The target is basic phospholipase A2 cPm05 from Laticauda semifasciata: NLVQFTYLIQCANKGSRASYHYADYGCYCGAGGSGTPVDELDRCCKVHDDCYGEAEKMGCYPKLTMYNYYCGTEGPYCNTKTDCQRYVCACDLQAAKCFARSPYNNKNYNIDTSKRCK

The starting design is a 79-residue minibinder: DMFENLLERASRIQQLAEKYLVDGDEDALKEGRKLKKEFIKDYKSFIKKLEGSEEKRDKEALLRFFIKALVDSGLFPPQ

Backbone model:
């Protein structure tokens, strides 16, 4: 679920950036999205949004589904068994790792999506 | 601690919402709505206790993000 996603984000970046910084970034990080992603981090969010879309088509509830995960020394891992749990945990894990390796551009935080995300 | 307690309660509310959506469990929805009201009350008290701290902004923003996700599900009224 979304709470677990924030823990995966913090695990992947080893606490170097609070997870809320990813909740309103570019065109795709946060609530829905449109337009061309503004940078690499925003592309991570578009992929994550699309991944959640596929989970919803399967009959899953990606914002709500609880899965099992671990934060290890090499980063986060999924440890879960049902189809929905596995798929959603994979979406979140992929995004958390993508976030950790992507540059964060402060200019892209809290942009005017009505003007810039067409 | 209080912040971790609030996160666990948010996760619990999300789980109850899923039980309703998947299984039609109306008791889970009723319990989830009850827990959300209690969560909001305790969230406000917690944020007030953090007034003036460096941690307030980050913790408030994260908890508000979860509240918004619950409201956007269509199962819970706005605050």
């Amino acid at each position: 679920n979304l709470v677990q996603f924030t823990y995966l984000i913090q695990c992947a970046n080893k606490g170097s950036r609070a997870s809320y910084h990813y909740a309103d970034y570019g065109c795709y990080c946060g609530a829905g999205g449109s337009g061309t992603p503004v940078d690499e981090l925003d592309r991570c969010c578009k992929v994550h949004d699309d991944c959640y879309g596929e989970a919803e088509k399967m009959g899953c509830y990606p914002k709500l589904t609880m899965y099992n995960y671990y934060c290890g020394t090499e980063g986060p891992y999924c440890n879960t068994k049902t189809d929905c749990q596995r798929y959603v945990c994979a979406c979140d894990l992929q995004a958390a790792k993508c976030f950790a390796r992507s540059p964060y551009n402060n200019k892209n935080y809290n942009i005017d999506t009505s003007k810039r995300c067409k | 601690d209080m912040f971790e307690n609030l996160l666990e309660r948010a996760s619990r509310i999300q789980q109850l919402a899923e039980k309703y959506l998947v299984d039609g469990d109306e008791d889970a929805l009723k319990e989830g709505r009850k827990l959300k009201k209690e969560f909001i009350k305790d969230y406000k008290s917690f944020i007030k206790k953090l007034e003036g701290s460096e941690e307030k902004r980050d913790k408030e923003a994260l908890l508000r993000f979860f509240i918004k996700a619950l409201v956007d599900s269509g199962l819970f009224p706005p605050q």

The site spans helices and loops of the target. Binder helix 1 meets target Asn1, Val3 and a loop carrying Tyr61, Leu64, Thr65 and Met66, while binder helix 3 lies against target Leu2, Val3, Thr6 and Tyr20. All structures and effects described here are computed predictions, and none is confirmed by experiment. Each step is compared with the parent, the best design up to that point.

## Step 1: Phe66Trp

What does a larger ring do in Phe66Trp, on binder helix 3?

The mutation is predicted to be damaging. Phe66 rests against target Leu2, Val3 and Thr6, whereas the tryptophan variant cannot be placed reliably on the target. The double ring may be too bulky for this patch, and Phe66 stays.

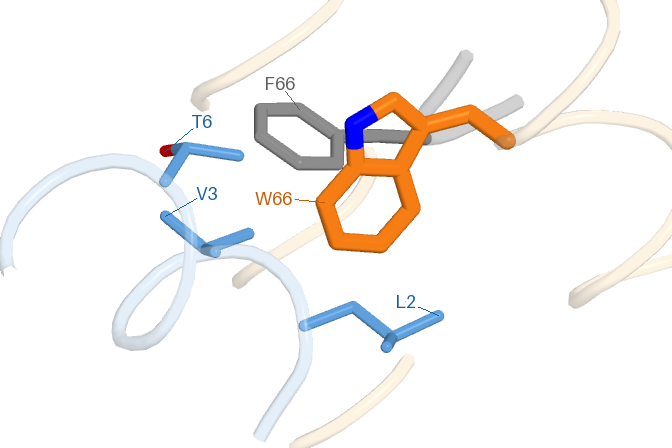
Phe66Trp beside target Leu2, Val3 and Thr6, with the old side chain gray, the new one orange and target residues blue. These views use one predicted model apiece and draw its polar contacts as dashes; the description keeps to bonds found in a majority of the models.

## Step 2: Glu18Gln

How does the binder fare when Glu18Gln removes a charge from helix 1?

The change is predicted to be tolerated, with no clear gain. Both side chains touch target Leu64 and Thr65, but a hydrogen bond to Thr65 gives way to one with the target's Met66 backbone. The charge therefore seems dispensable, though the parent keeps Glu18.

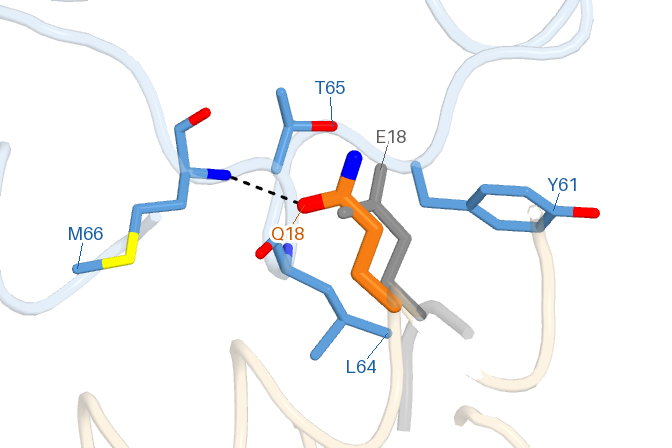
Glu18Gln with target Tyr61, Leu64, Thr65 and Met66.

## Step 3: Lys68Arg

Does exchanging one positive side chain for another matter in Lys68Arg?

Predicted binding is essentially unchanged. Lys68, on binder helix 3, only grazes target Ala31, and arginine finds no lasting partner, so little appears to be at stake. Lysine remains.

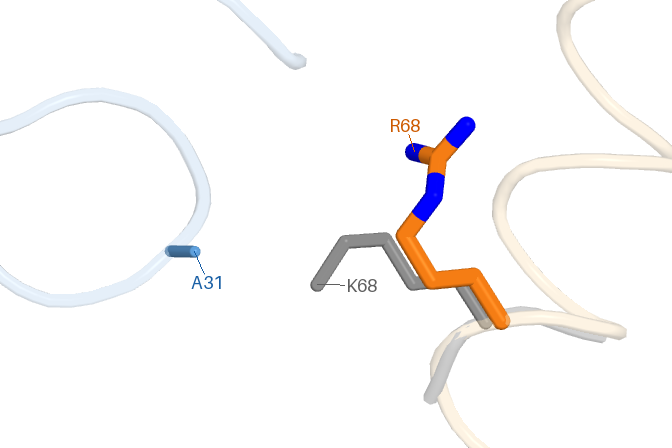
Lys68Arg near target Ala31.

## Step 4: Asp58Ala/Phe66Gly

What follows when Asp58Ala/Phe66Gly trims side chains on binder helix 3?

Predicted binding is weaker. In the parent, Asp58 meets target Tyr20 and Phe66 covers target Leu2, Val3 and Thr6, but the variant has no dependable bound arrangement. Glycine removes a hydrophobic ring and can loosen a helix, although the two mutations cannot be judged separately. Neither is kept.

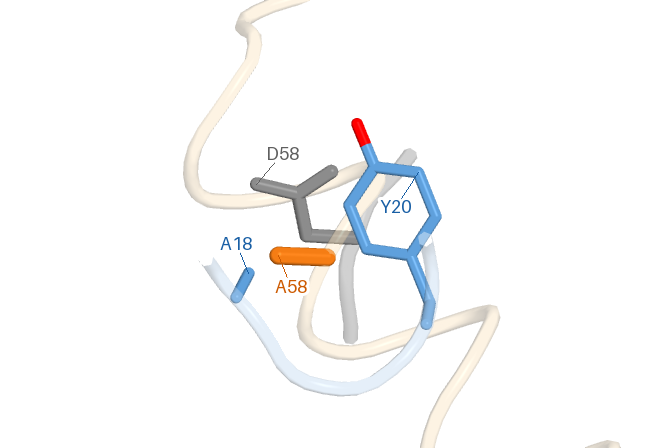
Asp58Ala with target Ala18 and Tyr20.

## Step 5: Gln14Ile

How does Gln14Ile, a hydrophobic replacement on binder helix 1, compare with the parent?

The predicted effect is negative. Gln14 lies against target Asn1 and Leu64, and with isoleucine the binder's position becomes uncertain. Branching right beside the backbone may fit this space poorly. Glutamine is retained.

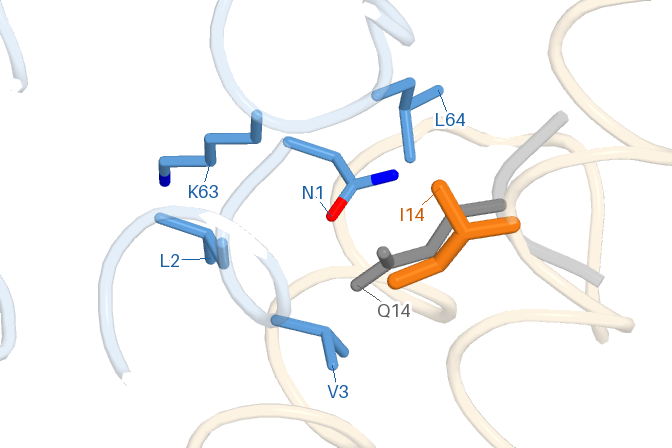
Gln14Ile among target Asn1, Leu2, Val3, Lys63 and Leu64.

## Step 6: Phe65Ile

What happens when Phe65Ile trades a ring on binder helix 3 for an aliphatic group?

The variant is predicted to bind more weakly and is set aside. Phe65 contacts target Leu2, while the isoleucine version yields no trustworthy complex. Both residues are hydrophobic, which suggests that the ring's reach or flat shape matters.

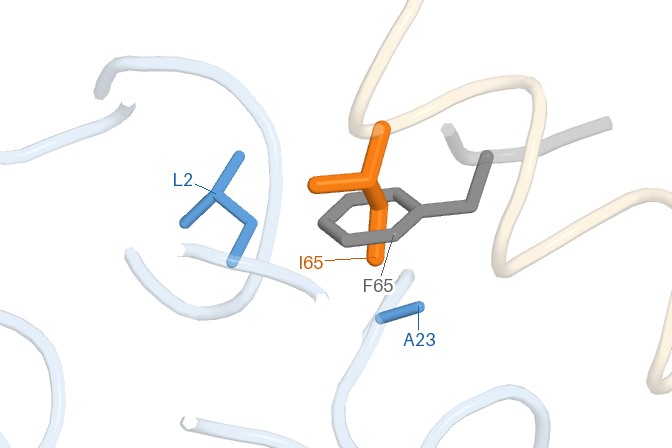
Phe65Ile beside target Leu2 and Ala23.

## Step 7: Glu18Phe/Phe66Leu

Glu18Phe/Phe66Leu adds a ring to binder helix 1 and takes one from helix 3, with what result?

The pair is predicted to be damaging, so the parent stands. Phenylalanine cannot make Glu18's hydrogen bond to target Thr65, and leucine offers target Leu2, Val3 and Thr6 less surface than Phe66. Either could contribute, but the variant's placement is too uncertain to reveal its contacts.

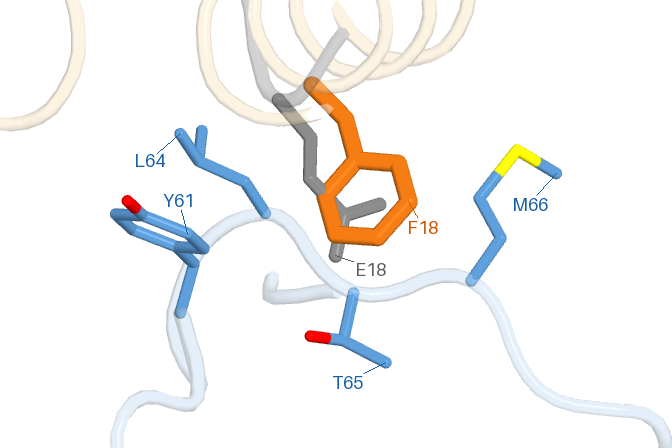
Glu18Phe with target Tyr61, Leu64, Thr65 and Met66.

## Step 8: Asp58Phe

What is the effect of Asp58Phe, which replaces an acid on binder helix 3 with an aromatic ring?

Predicted binding is far stronger. Aspartate touches only target Tyr20, whereas phenylalanine also reaches target His21 and Tyr109. This cluster of rings plausibly suits a broad nonpolar face better than a small charged group that is costly to bury. The variant becomes the parent.

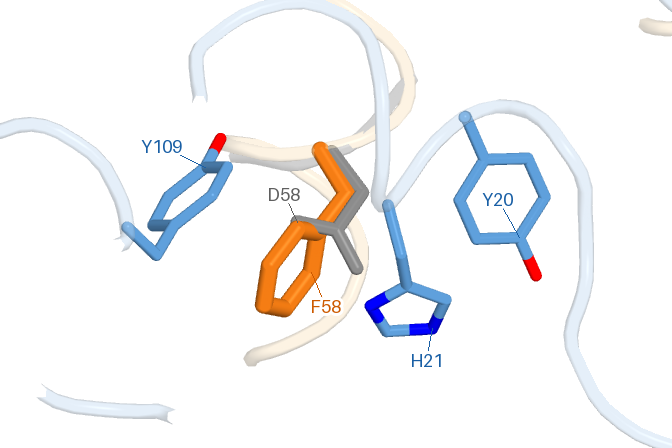
Asp58Phe with target Tyr20, His21 and Tyr109, the old binder laid onto the new pose.

## Step 9: Glu38Lys/Phe66Gln

How does Glu38Lys/Phe66Gln, a charge reversal paired with a polar substitution, affect the binder?

The predicted effect is strongly negative, and no reliable bound structure emerges. Glu38, on binder helix 2, has no consistent target partner, while Phe66 sits on target Leu2, Val3 and Thr6. Losing that ring is the likelier cause, though this step does not isolate it. Both mutations are dropped.

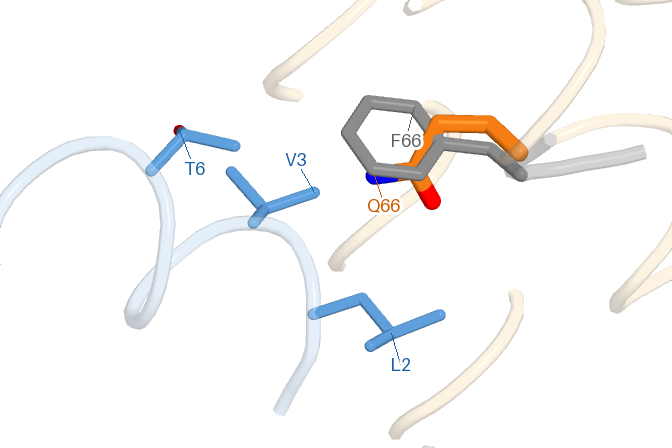
Phe66Gln with target Leu2, Val3 and Thr6, the variant laid onto the parent's pose.

## Step 10: Phe58His

What does a polar ring bring to the binder in Phe58His?

This variant is predicted to bind more weakly. Histidine still touches target Tyr20, His21 and Tyr109 and even adds a hydrogen bond to His21. That bond may not repay the cost of taking a smaller, more polar ring out of water. Phe58 stays.

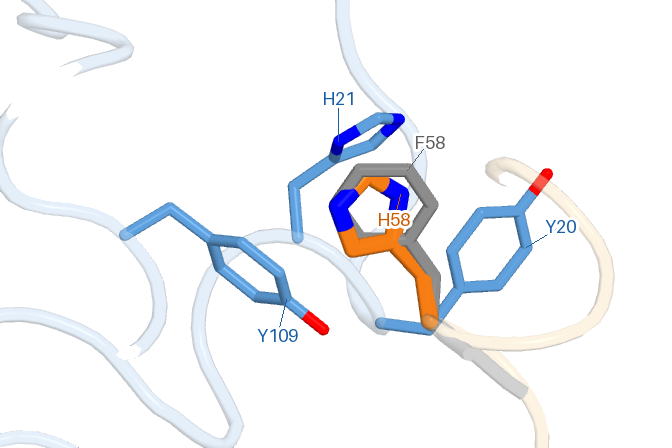
Phe58His against target Tyr20, His21 and Tyr109.

## Step 11: Lys36Tyr/Glu55Asp

What comes of Lys36Tyr/Glu55Asp, at two binder positions that lack stable contact with the target?

The combination is predicted to be advantageous. On helix 3, the shorter Asp55 now meets target Tyr20, while Tyr36 on helix 2 remains without a regular partner. The new contact may help, but neither mutation is tested alone, so neither can take the credit. Both pass into the parent.

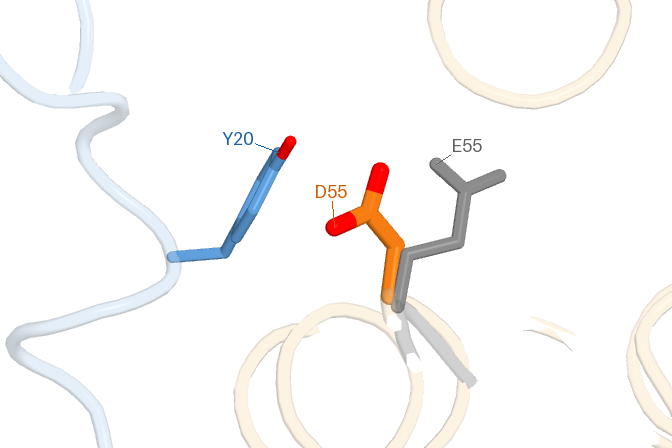
Glu55Asp next to target Tyr20.

## Step 12: Leu70Ile

Does moving a side-chain branch make a difference in Leu70Ile, on binder helix 3?

Predicted binding is weaker. Leucine brushes target Leu64, and isoleucine makes no persistent contact. So faint a contact hardly explains the result, and isoleucine's lower preference for helices may play a part. Leu70 is kept.

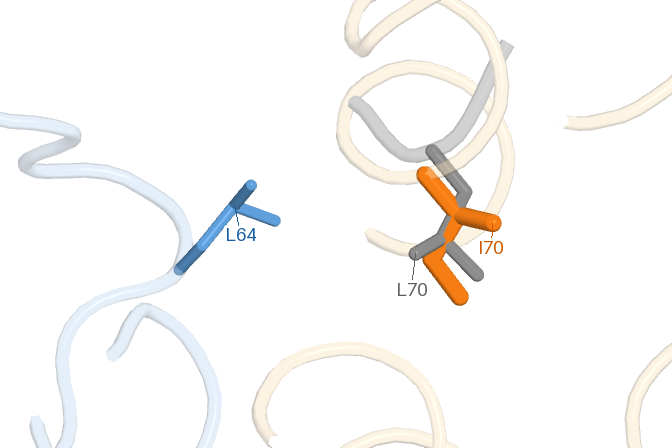
Leu70Ile near target Leu64.

## Step 13: Gln14Asn

How does the binder respond when Gln14Asn shortens an amide side chain?

The mutation is predicted to be tolerated, leaving the design about level with the parent. Asparagine still touches target Asn1 and Leu64, but lacks the hydrogen bond to Asn1 that Gln14 makes in this parent. Binder Glu18 also loses contact with target Leu64. Neither interaction seems decisive, and the parent is unchanged.

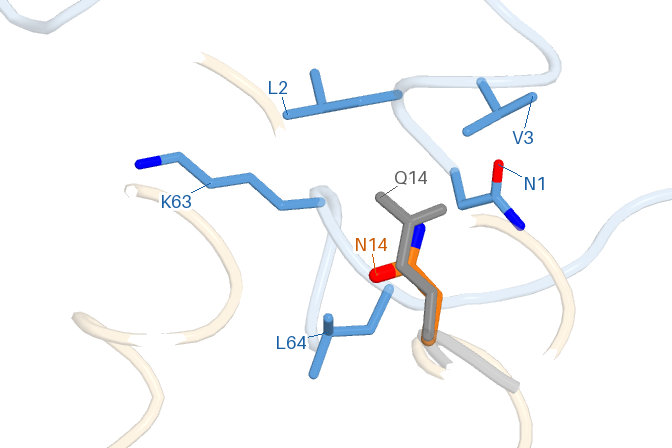
Gln14Asn among target Asn1, Leu2, Val3, Lys63 and Leu64.

## Step 14: Gln14Met

What about Gln14Met, which puts a flexible nonpolar chain in the same place?

The variant is predicted to bind more tightly and becomes the parent. Methionine gives up the hydrogen bond to target Asn1, stays against Asn1 and Leu64, and adds target Val3. Taken with isoleucine and asparagine, this suggests that the site rewards hydrophobic surface on a chain without a branch beside the backbone.

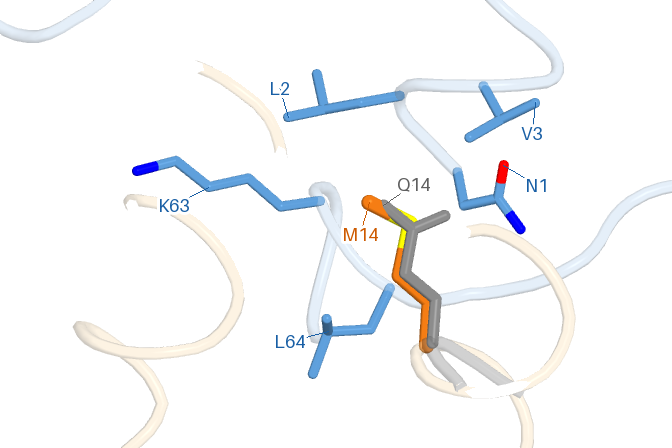
Gln14Met among target Asn1, Leu2, Val3, Lys63 and Leu64.

## Step 15: Ala61Phe

What happens when Ala61Phe enlarges a small residue on binder helix 3?

The predicted effect is negative. Alanine only skims target Ala23, Asp24 and Tyr109, and phenylalanine settles against Ala23 and Asp24. However, binder Arg57, Leu62 and Lys68 lose their respective contacts with target Tyr109, Ala23 and Ala31. The ring may prop the helix away from the surface, and Ala61 remains.

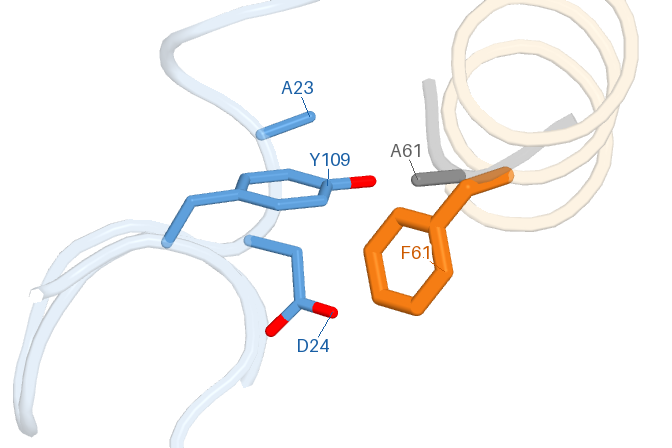
Ala61Phe with target Ala23, Asp24 and Tyr109.

## Step 16: Phe58Ile

How does a branched aliphatic side chain compare with the binder's ring in Phe58Ile?

Predicted binding is much weaker. Isoleucine still meets target Tyr20, His21 and Tyr109, although binder Arg57 loses touch with Tyr109. The contacts alone do not explain so large a drop, but a flat ring probably fits these aromatic neighbors more closely. Phe58 is retained.

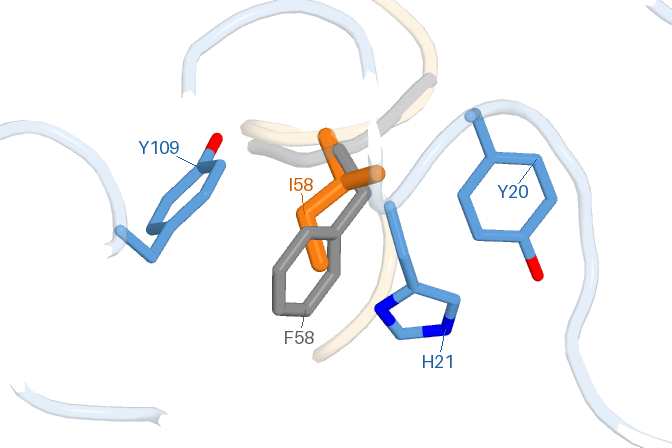
Phe58Ile against target Tyr20, His21 and Tyr109.

## What the target wants

The best design carries Gln14Met/Lys36Tyr/Glu55Asp/Asp58Phe: DMFENLLERASRIMQLAEKYLVDGDEDALKEGRKLYKEFIKDYKSFIKKLEGSEDKRFKEALLRFFIKALVDSGLFPPQ

It is predicted to bind far more tightly than the starting design, and its interface is modelled with confidence.

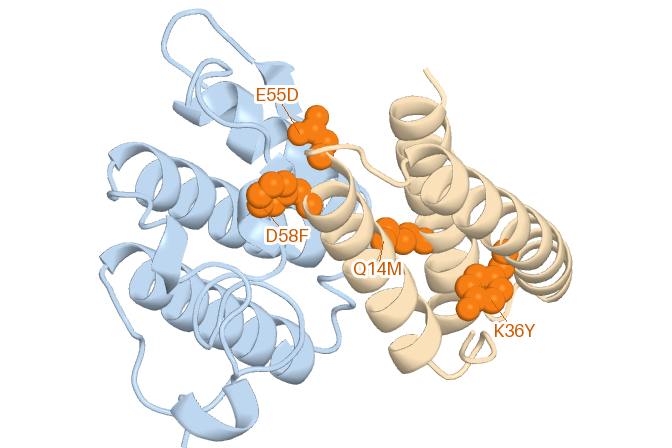
The final complex, with the target pale blue, the binder pale orange and side chains that differ from the start as orange spheres.

The predictions favor phenylalanines along binder helix 3: Phe58 against target Tyr20, His21 and Tyr109, Phe65 against target Leu2, Gly30 and Ala31, and Phe66 against target Leu2, Val3 and Thr6. On that helix they also prefer a small residue at 61 and leucine at 70.

On binder helix 1, they favor a flexible hydrophobic Met14 across target Asn1, Val3 and Leu64, and accept either glutamate or glutamine at 18 for hydrogen bonding to the target loop. Binder Tyr36 and Asp55 are supported only as a pair, and neither is among the final design's interface contacts.

The predictions argue against isoleucine at binder positions 14, 58, 65 and 70, aspartate or histidine at 58, and added bulk at 61. Every variant lacking Phe66 also fares worse, though only tryptophan is tested alone. Overall, they favor nonpolar side chains shaped to their site, since an extra hydrogen bond or local contact does not by itself ensure stronger predicted binding.